The target was the bacterial DNA-binding ATP-dependent protease La.

Target sequence: MECSVVGYLADFKLRESSMNPERSERIEIPVLPLRDVVVYPHMVIPLFVGREKSIRCLEAAMDHDKKIMLVAQKEASTDEPGVNDLFTVGTVASILQMLKLPDGTVKVLVEGLQRARISALSDNGEHFSGESGVSRLAGD

Starting nanobody, numbered sequentially along the chain: QVQLVESGGGLVQPGRSLRLSCAASGYDSRGKSMAWYRQAPGKQRELVASIGFLGTKKYADSVKGRFTISRDNGKNTVYLQMNSLKPEDTAVYYCNVGRGSYWGQGTQVTVSS

Modelled complex:
Amino acid sequence: MECSVVGYLADFKLRESSMNPERSERIEIPVLPLRDVVVYPHMVIPLFVGREKSIRCLEAAMDHDKKIMLVAQKEASTDEPGVNDLFTVGTVASILQMLKLPDGTVKVLVEGLQRARISALSDNGEHFSGESGVSRLAGD
Amino acid sequence: QVQLVESGGGLVQPGRSLRLSCAASGYDSRGKSMAWYRQAPGKQRELVASIGFLGTKKYADSVKGRFTISRDNGKNTVYLQMNSLKPEDTAVYYCNVGRGSYWGQGTQVTVSS
């Protein structure tokens, strides 16, 4: 699946969540597997999404403040990965723009926000989901 | 703030149709999934139908073929066309936005002779 830029980013809003230092946050977030591309913080990249499970993941992310976890598959050739086929370190990203094409493929523009580790990865039958702490991975 | 305004409920005879509408207002609610749930007396709330921003639809088995969910993203409104209504469809129907983030007050649908 190849990504291409399909539109000009016209408007997006960065939404600041409540900052409460006493909150212990275990965030459940939709998880999108990528075959062999790694998205880094501040990287803006278009993605081309055709798998039905991945499209459902995008819809769930729209309900989760446009946030999505991007993780690599352990093997790029896996067409229908299970939980054990995914790495557990990835990038929390924001969905900036999304366009459904006539052939059903979705072009989505994402911006990487921060690297994160998924502590609990699951498959709910609709899409992958993960629990993650709001933390930055060490850059070493 | 998100506000959900439901309409279209009422009392109808078996075999008839109703169309429910739910208009969501609030700038930040656009782009979210929308759904209809229902709760009959003494029963738990159950999903009836949902529709994602990209148009992906899901129906409870008990309503497949009889109910149709649709949305108008320009009006931020979700509809439920309920055909061939049965007494078992009697319930309070709730509009839901954002996979449980926002709920309407509910509208009563009663199917009775």

All structures and outcomes described here were predicted by computation, and none was measured.

The first candidate, S29A/S33T/G98R, pushed predicted binding upward from the starting nanobody. In the binder's CDR3, Gly98 had only grazed Asp63, a helical residue of the target, whereas Arg98 lay against it and hydrogen-bonded to its backbone. In CDR1, Thr33 kept the backbone and side-chain hydrogen bonds that serine had made to Asp63, and position 29 made no lasting contact as either serine or alanine. Elsewhere, binder Thr56 gained packing against target Arg56, as did binder Lys58 against target Glu126. Arginine's longer reach was a plausible source of the gain, but the edits came together and none could be credited alone. All three were carried forward into the reference, meaning the best design so far.

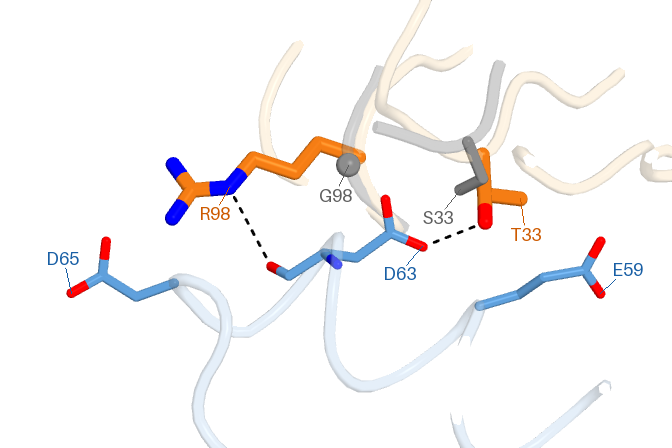
S33T/G98R is shown near target Glu59, Asp63 and Asp65, with old side chains in gray, new ones in orange and target residues in blue. Each close-up shows one of several predicted models, with close polar atoms joined by dashes; some don't hold up in repeat predictions, and the text doesn't count them.

The predicted outcome for G31V, compared with the reference, was a loss of binding. Gly31 in CDR1 had brushed target Met62 and Asp63, and valine made fuller contact with Met62. However, binder Arg98 lost its hydrogen bond to the Asp63 backbone, while binder Lys58 and Arg99 stopped packing against target Glu126 and Ala60, respectively. Valine branches close to the backbone and may have strained the loop enough to disturb these other contacts. The edit was dropped.

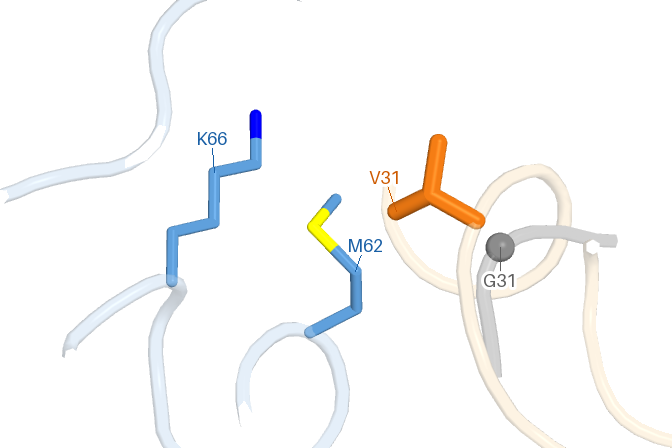
G31V is shown with target Met62 and Lys66.

The G31Y substitution enhanced computed affinity for the target. Like valine, tyrosine settled against target Met62, but it cost no contacts elsewhere, and the backbone of binder Lys57 gained a hydrogen bond to target Arg56. A flat ring, set one carbon farther from the backbone than valine's branch, may have been easier to accommodate beside methionine. Tyr31 became part of the reference.

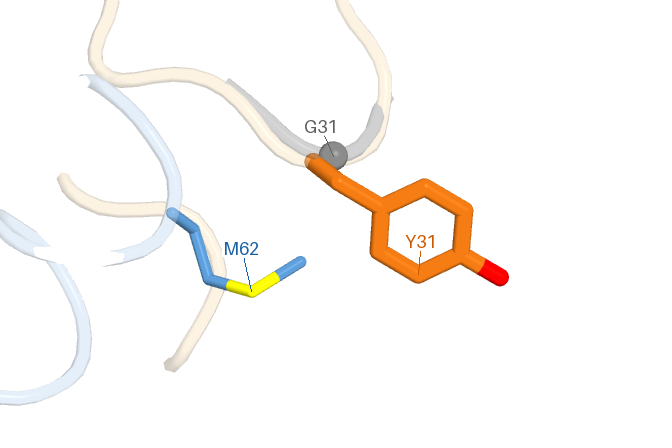
G31Y is shown with target Met62.

Y31F in the binder produced modelled binding about equivalent to that of the reference. Phenylalanine, which lacks tyrosine's hydroxyl, only skimmed target Met62 and Asp63, where tyrosine had rested against Met62. This suggested that neither the hydroxyl nor close packing on Met62 was essential, and the contacts alone did not explain why both rings fared better than glycine. The reference kept Tyr31.

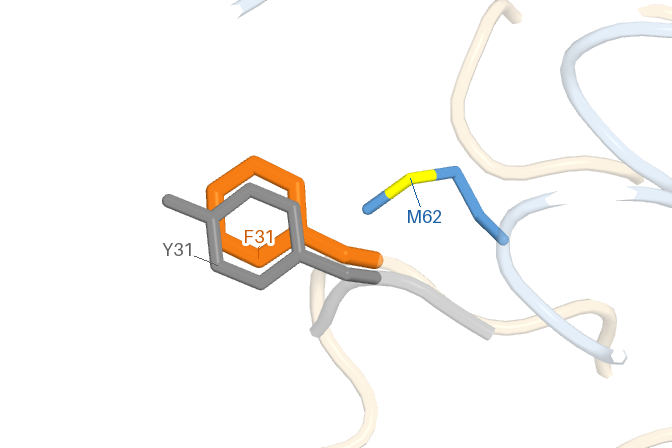
Y31F is shown with target Met62.

Binding to the target after T56S was predicted to improve. In CDR2, serine preserved threonine's backbone and side-chain hydrogen bonds to target Glu59, along with its packing against target Arg56. Removing the methyl group ended the packing against Glu59, and the hydrogen bond from binder Lys57 to target Arg56 also disappeared. These losses did not account for a gain, although the smaller side chain may have let the hydroxyl meet the glutamate more comfortably. Ser56 was carried forward.

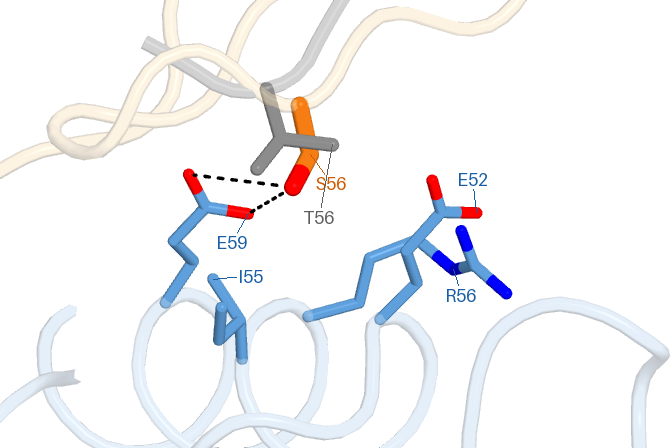
T56S is shown with target Glu52, Ile55, Arg56 and Glu59.

The candidate with L54T/K58R/R99M was a far weaker predicted binder than the reference. Leu54 in CDR2 had nestled among target Ile55, Leu58, Glu59 and Val106, with its backbone hydrogen-bonded to Glu59 and Lys100. Binder Lys58 had leaned on target Glu126, and Arg99 in CDR3 had lain against target Ala60 and Asp63, forming a salt bridge with the latter. After the edits, the nanobody could not be placed reliably on the target. Shrinking a hydrophobic side chain and removing a paired charge could both have hurt, but their effects could not be separated. None of the edits was kept.

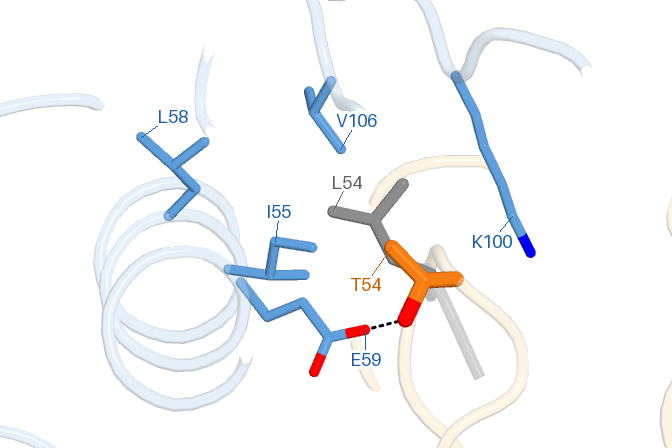
The L54T edit of this candidate is shown with target Ile55, Leu58, Glu59, Lys100 and Val106.

L54I pushed predicted binding sharply downward. Isoleucine retained leucine's packing against target Ile55, Leu58, Glu59 and Val106, kept the backbone hydrogen bonds, and even added packing against target Lys100. The contacts therefore offered no explanation. Because the two residues are isomers, shape was the likely issue: branching nearer the backbone may have fitted poorly into this largely hydrophobic patch between helix and strand. Leu54 stayed.

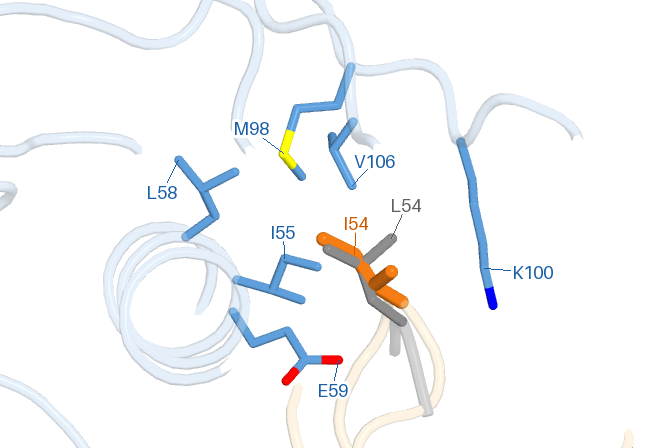
L54I is shown with target Ile55, Leu58, Glu59, Met98, Lys100 and Val106.

For L54Y, the computed outcome against the reference was a large loss of binding. Leucine had fitted against the target's aliphatic Ile55, Leu58 and Val106, but with tyrosine no dependable arrangement of the complex emerged. A long, rigid ring with a polar tip was probably more than this space could accept. The edit was discarded.

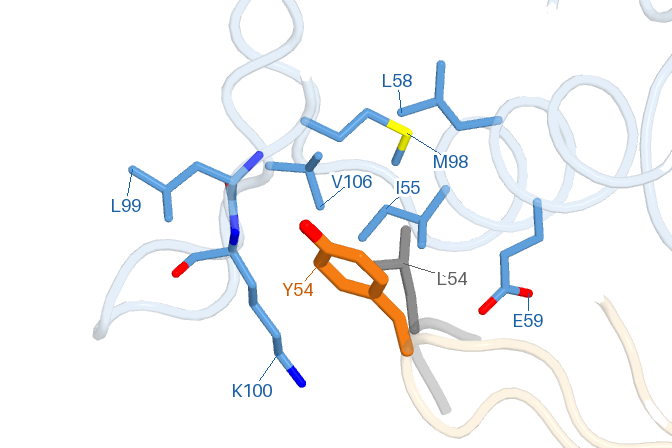
L54Y is shown with target Ile55, Leu58, Glu59, Met98, Leu99, Lys100 and Val106.

The S56H substitution reduced predicted affinity. Histidine still rested on target Arg56 and kept the backbone hydrogen bond to target Glu59, but serine's side-chain hydrogen bond to Glu59 was gone. Binder Lys58 also lost its packing against target Glu126. Since both serine and threonine had supplied the missing bond, a small hydroxyl-bearing residue seemed the better partner for the carboxylate. The reference retained Ser56.

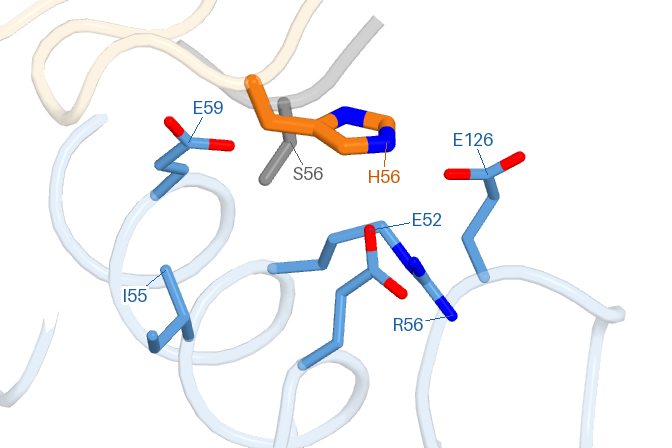
S56H is shown with target Glu52, Ile55, Arg56, Glu59 and Glu126.

R98F, when compared with the reference, produced much looser modelled binding. In the reference, binder Arg98 lay against target Asp63, hydrogen-bonded to its backbone and by now also formed a salt bridge with Asp65 in the adjoining target loop. Phenylalanine kept only the packing. The nanobody shifted, and its Arg99 lost contact with target Ala60, although its Lys57 regained the backbone hydrogen bond to target Arg56. An uncharged ring with no hydrogen-bond donor was presumably a poor match for this acidic stretch. Arg98 was kept.

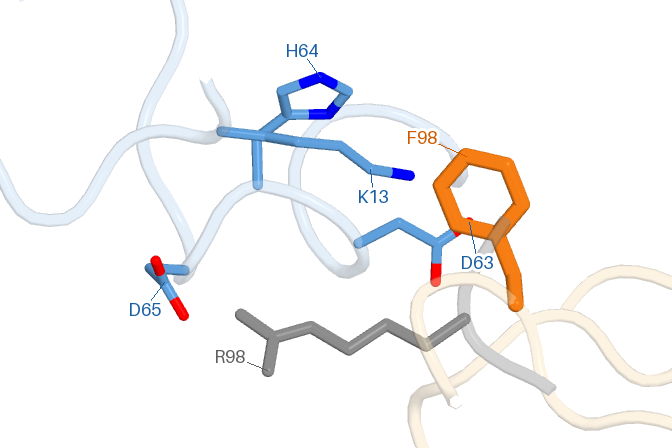
R98F is shown with target Lys13, Asp63, His64 and Asp65.

Binding after Y31N/G52H/F53R was predicted to be greatly reduced. Beforehand, binder Tyr31 had rested on target Met62, binder Gly52 had lightly touched target Glu59, and binder Phe53 had packed against target Glu59, Met62 and Met98. The candidate had no trustworthy placement from which to read new contacts. It exchanged the rings beside the methionines for polar side chains and added bulk at a glycine, and any of these changes might have contributed. The reference was unchanged.

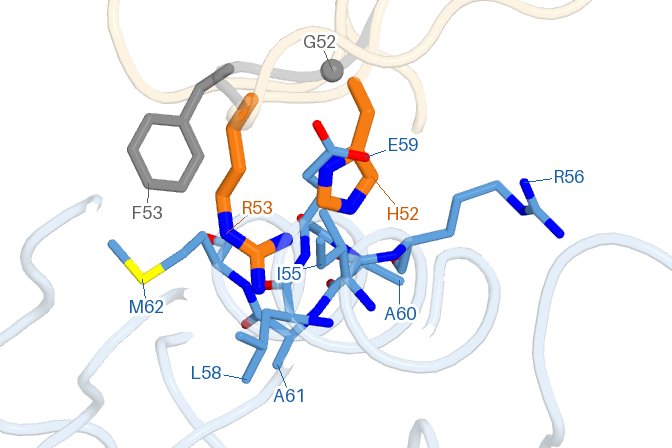
G52H/F53R is shown with the candidate laid onto the reference's pose, near target Ile55, Arg56, Leu58, Glu59, Ala60, Ala61 and Met62.

The nanobody with G52L alone was a far weaker computed binder than the reference. Gly52 in CDR2 had made only glancing contact with target Glu59, yet replacing it left no convincing bound arrangement. Glycine may have mattered for the room it left, or for the backbone shape it allowed, as the loop closed around Glu59. That reading also fitted the preceding candidate, which had histidine here. Gly52 remained.

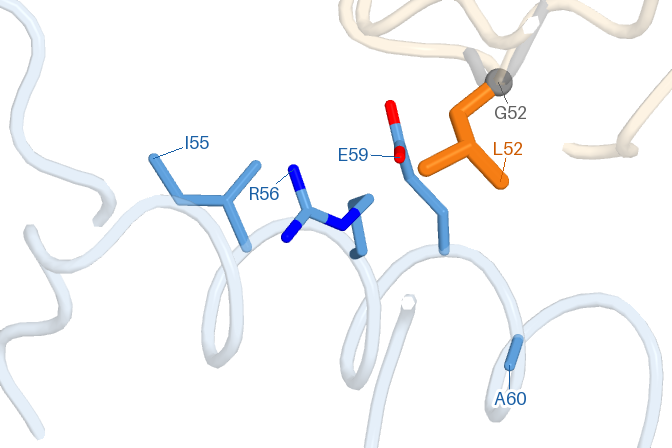
G52L is shown with the candidate laid onto the reference's pose, near target Ile55, Arg56, Glu59 and Ala60.

L54G/G55R/K58Q drove expected binding steeply downward. In the reference's CDR2, Leu54 had occupied the target's hydrophobic patch, the Gly55 backbone had hydrogen-bonded to target Glu59, and Lys58 had lain against target Glu126. The edited nanobody could not be positioned with confidence. Losing the leucine was consistent with the earlier losses at that position, but crowding at position 55 or the missing charge at position 58 could also have played a part. All three edits were set aside.

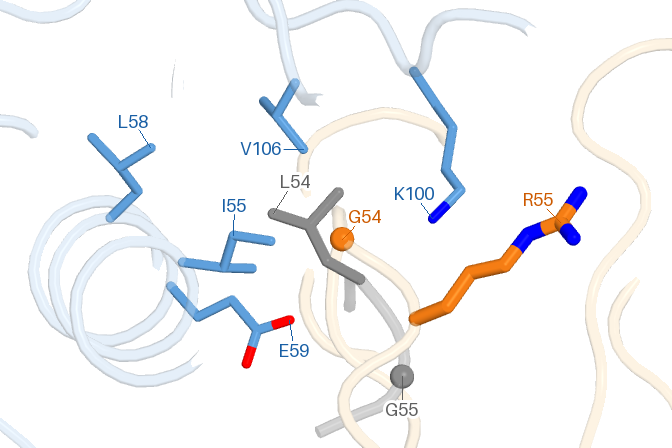
L54G/G55R is shown with target Ile55, Leu58, Glu59, Lys100 and Val106.

The predicted binding outcome for T33K, relative to the reference, was a heavy loss. Thr33 in CDR1 had held target Asp63 through backbone and side-chain hydrogen bonds, whereas lysine found no stable contact at all. Binder Arg98 also lost its packing on Asp63 and its hydrogen bond to that backbone, and binder Lys32 lost a hydrogen bond to the backbone of target Met62. A positive charge beside an aspartate can look attractive, but lysine was probably too long for a place where a short hydroxyl side chain already reached. Thr33 stayed in the reference.

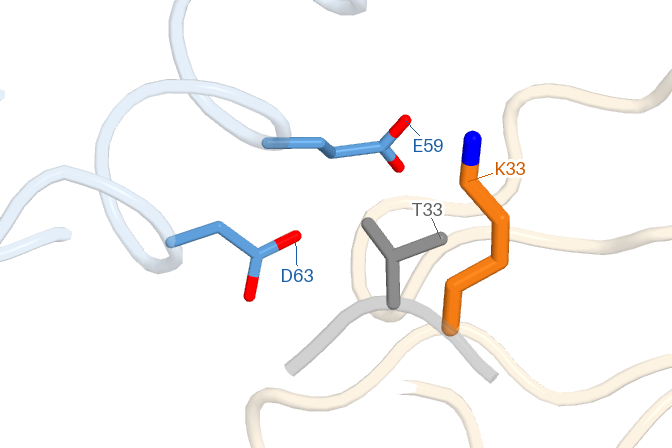
T33K is shown with target Glu59 and Asp63.

The F53Y substitution lowered modelled affinity for the target. Phe53 in CDR2 had spanned target Glu59, Met62 and Met98, touching both helix and strand, while tyrosine packed only against Met98. The added hydroxyl may have nudged the ring away from the helix. The two aromatics had been nearly interchangeable at binder position 31, but here they were not, and Phe53 was retained.

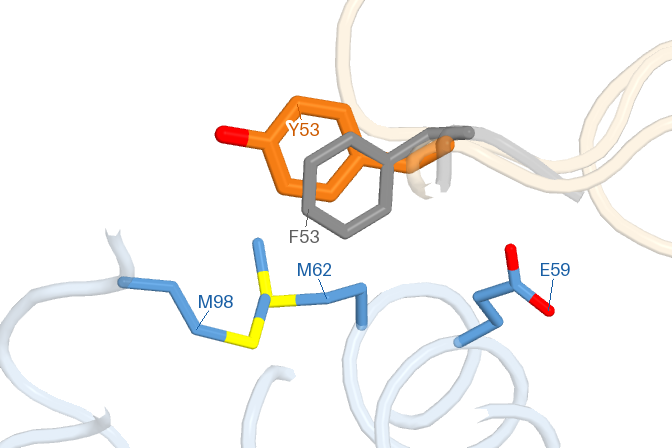
F53Y is shown with target Glu59, Met62 and Met98.

L54R in the binder produced far looser predicted binding than the reference. Leucine's fit among target Ile55, Leu58, Glu59 and Val106 gave way to a complex too uncertain to interpret. Although Glu59 offered an opposite charge nearby, a long, charged side chain probably suited neither the aliphatic residues nor the neighboring target Lys100. The edit was not kept.

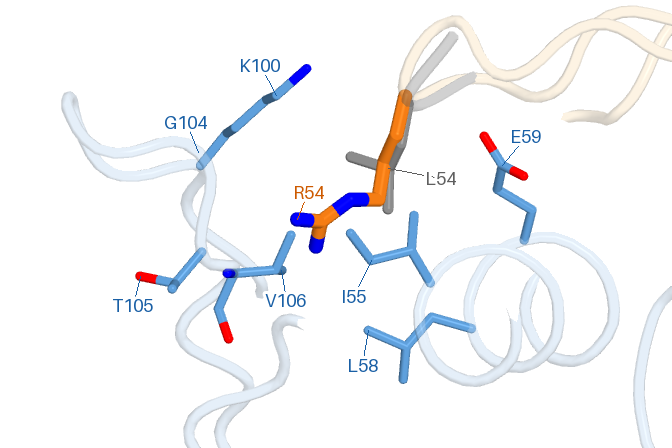
L54R is shown with the candidate laid onto the reference's pose, near target Ile55, Leu58, Glu59, Lys100, Gly104, Thr105 and Val106.

The best design overall carried S29A/G31Y/S33T/T56S/G98R. It was predicted to bind far better than the starting nanobody, with moderate confidence in the modelled interface.

Final sequence: QVQLVESGGGLVQPGRSLRLSCAASGYDARYKTMAWYRQAPGKQRELVASIGFLGSKKYADSVKGRFTISRDNGKNTVYLQMNSLKPEDTAVYYCNVRRGSYWGQGTQVTVSS

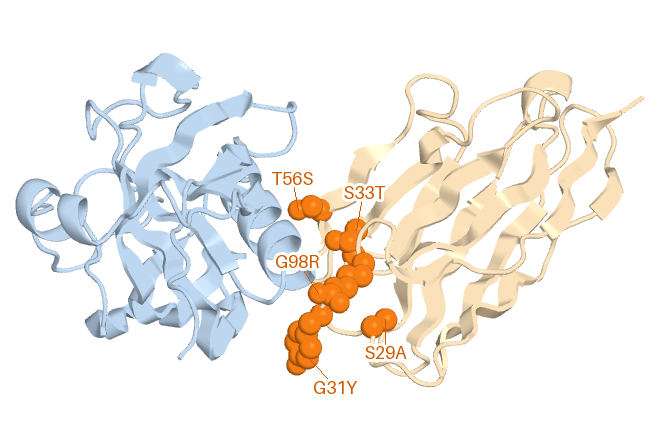
The whole final complex is shown with the target in pale blue, the binder in pale orange and the side chains that differ from the start as orange spheres.

The predictions favored a binder that gripped the target helix at Glu59 and Asp63 and covered the hydrophobic surface beside it. In CDR2, that meant leucine at position 54 against target Ile55, Leu58 and Val106, phenylalanine at 53 across target Met62 and Met98, and glycine at 52. The target's acidic residues were best served by short hydroxyl side chains, binder Ser56 for Glu59 and binder Thr33 for Asp63, with binder Arg98 reaching Asp63 and Asp65. Binder position 31 did well with either tyrosine or phenylalanine. Binder Lys32, Gly55, Lys58 and Arg99 also made contacts, but none was edited alone.

The predictions disfavored every tested replacement of binder Leu54, even isoleucine, along with bulk at 52, valine at 31, lysine at 33, tyrosine at 53, histidine at 56 and phenylalanine at 98. They favored side chains that matched their site in length and shape as well as in charge or hydrophobicity.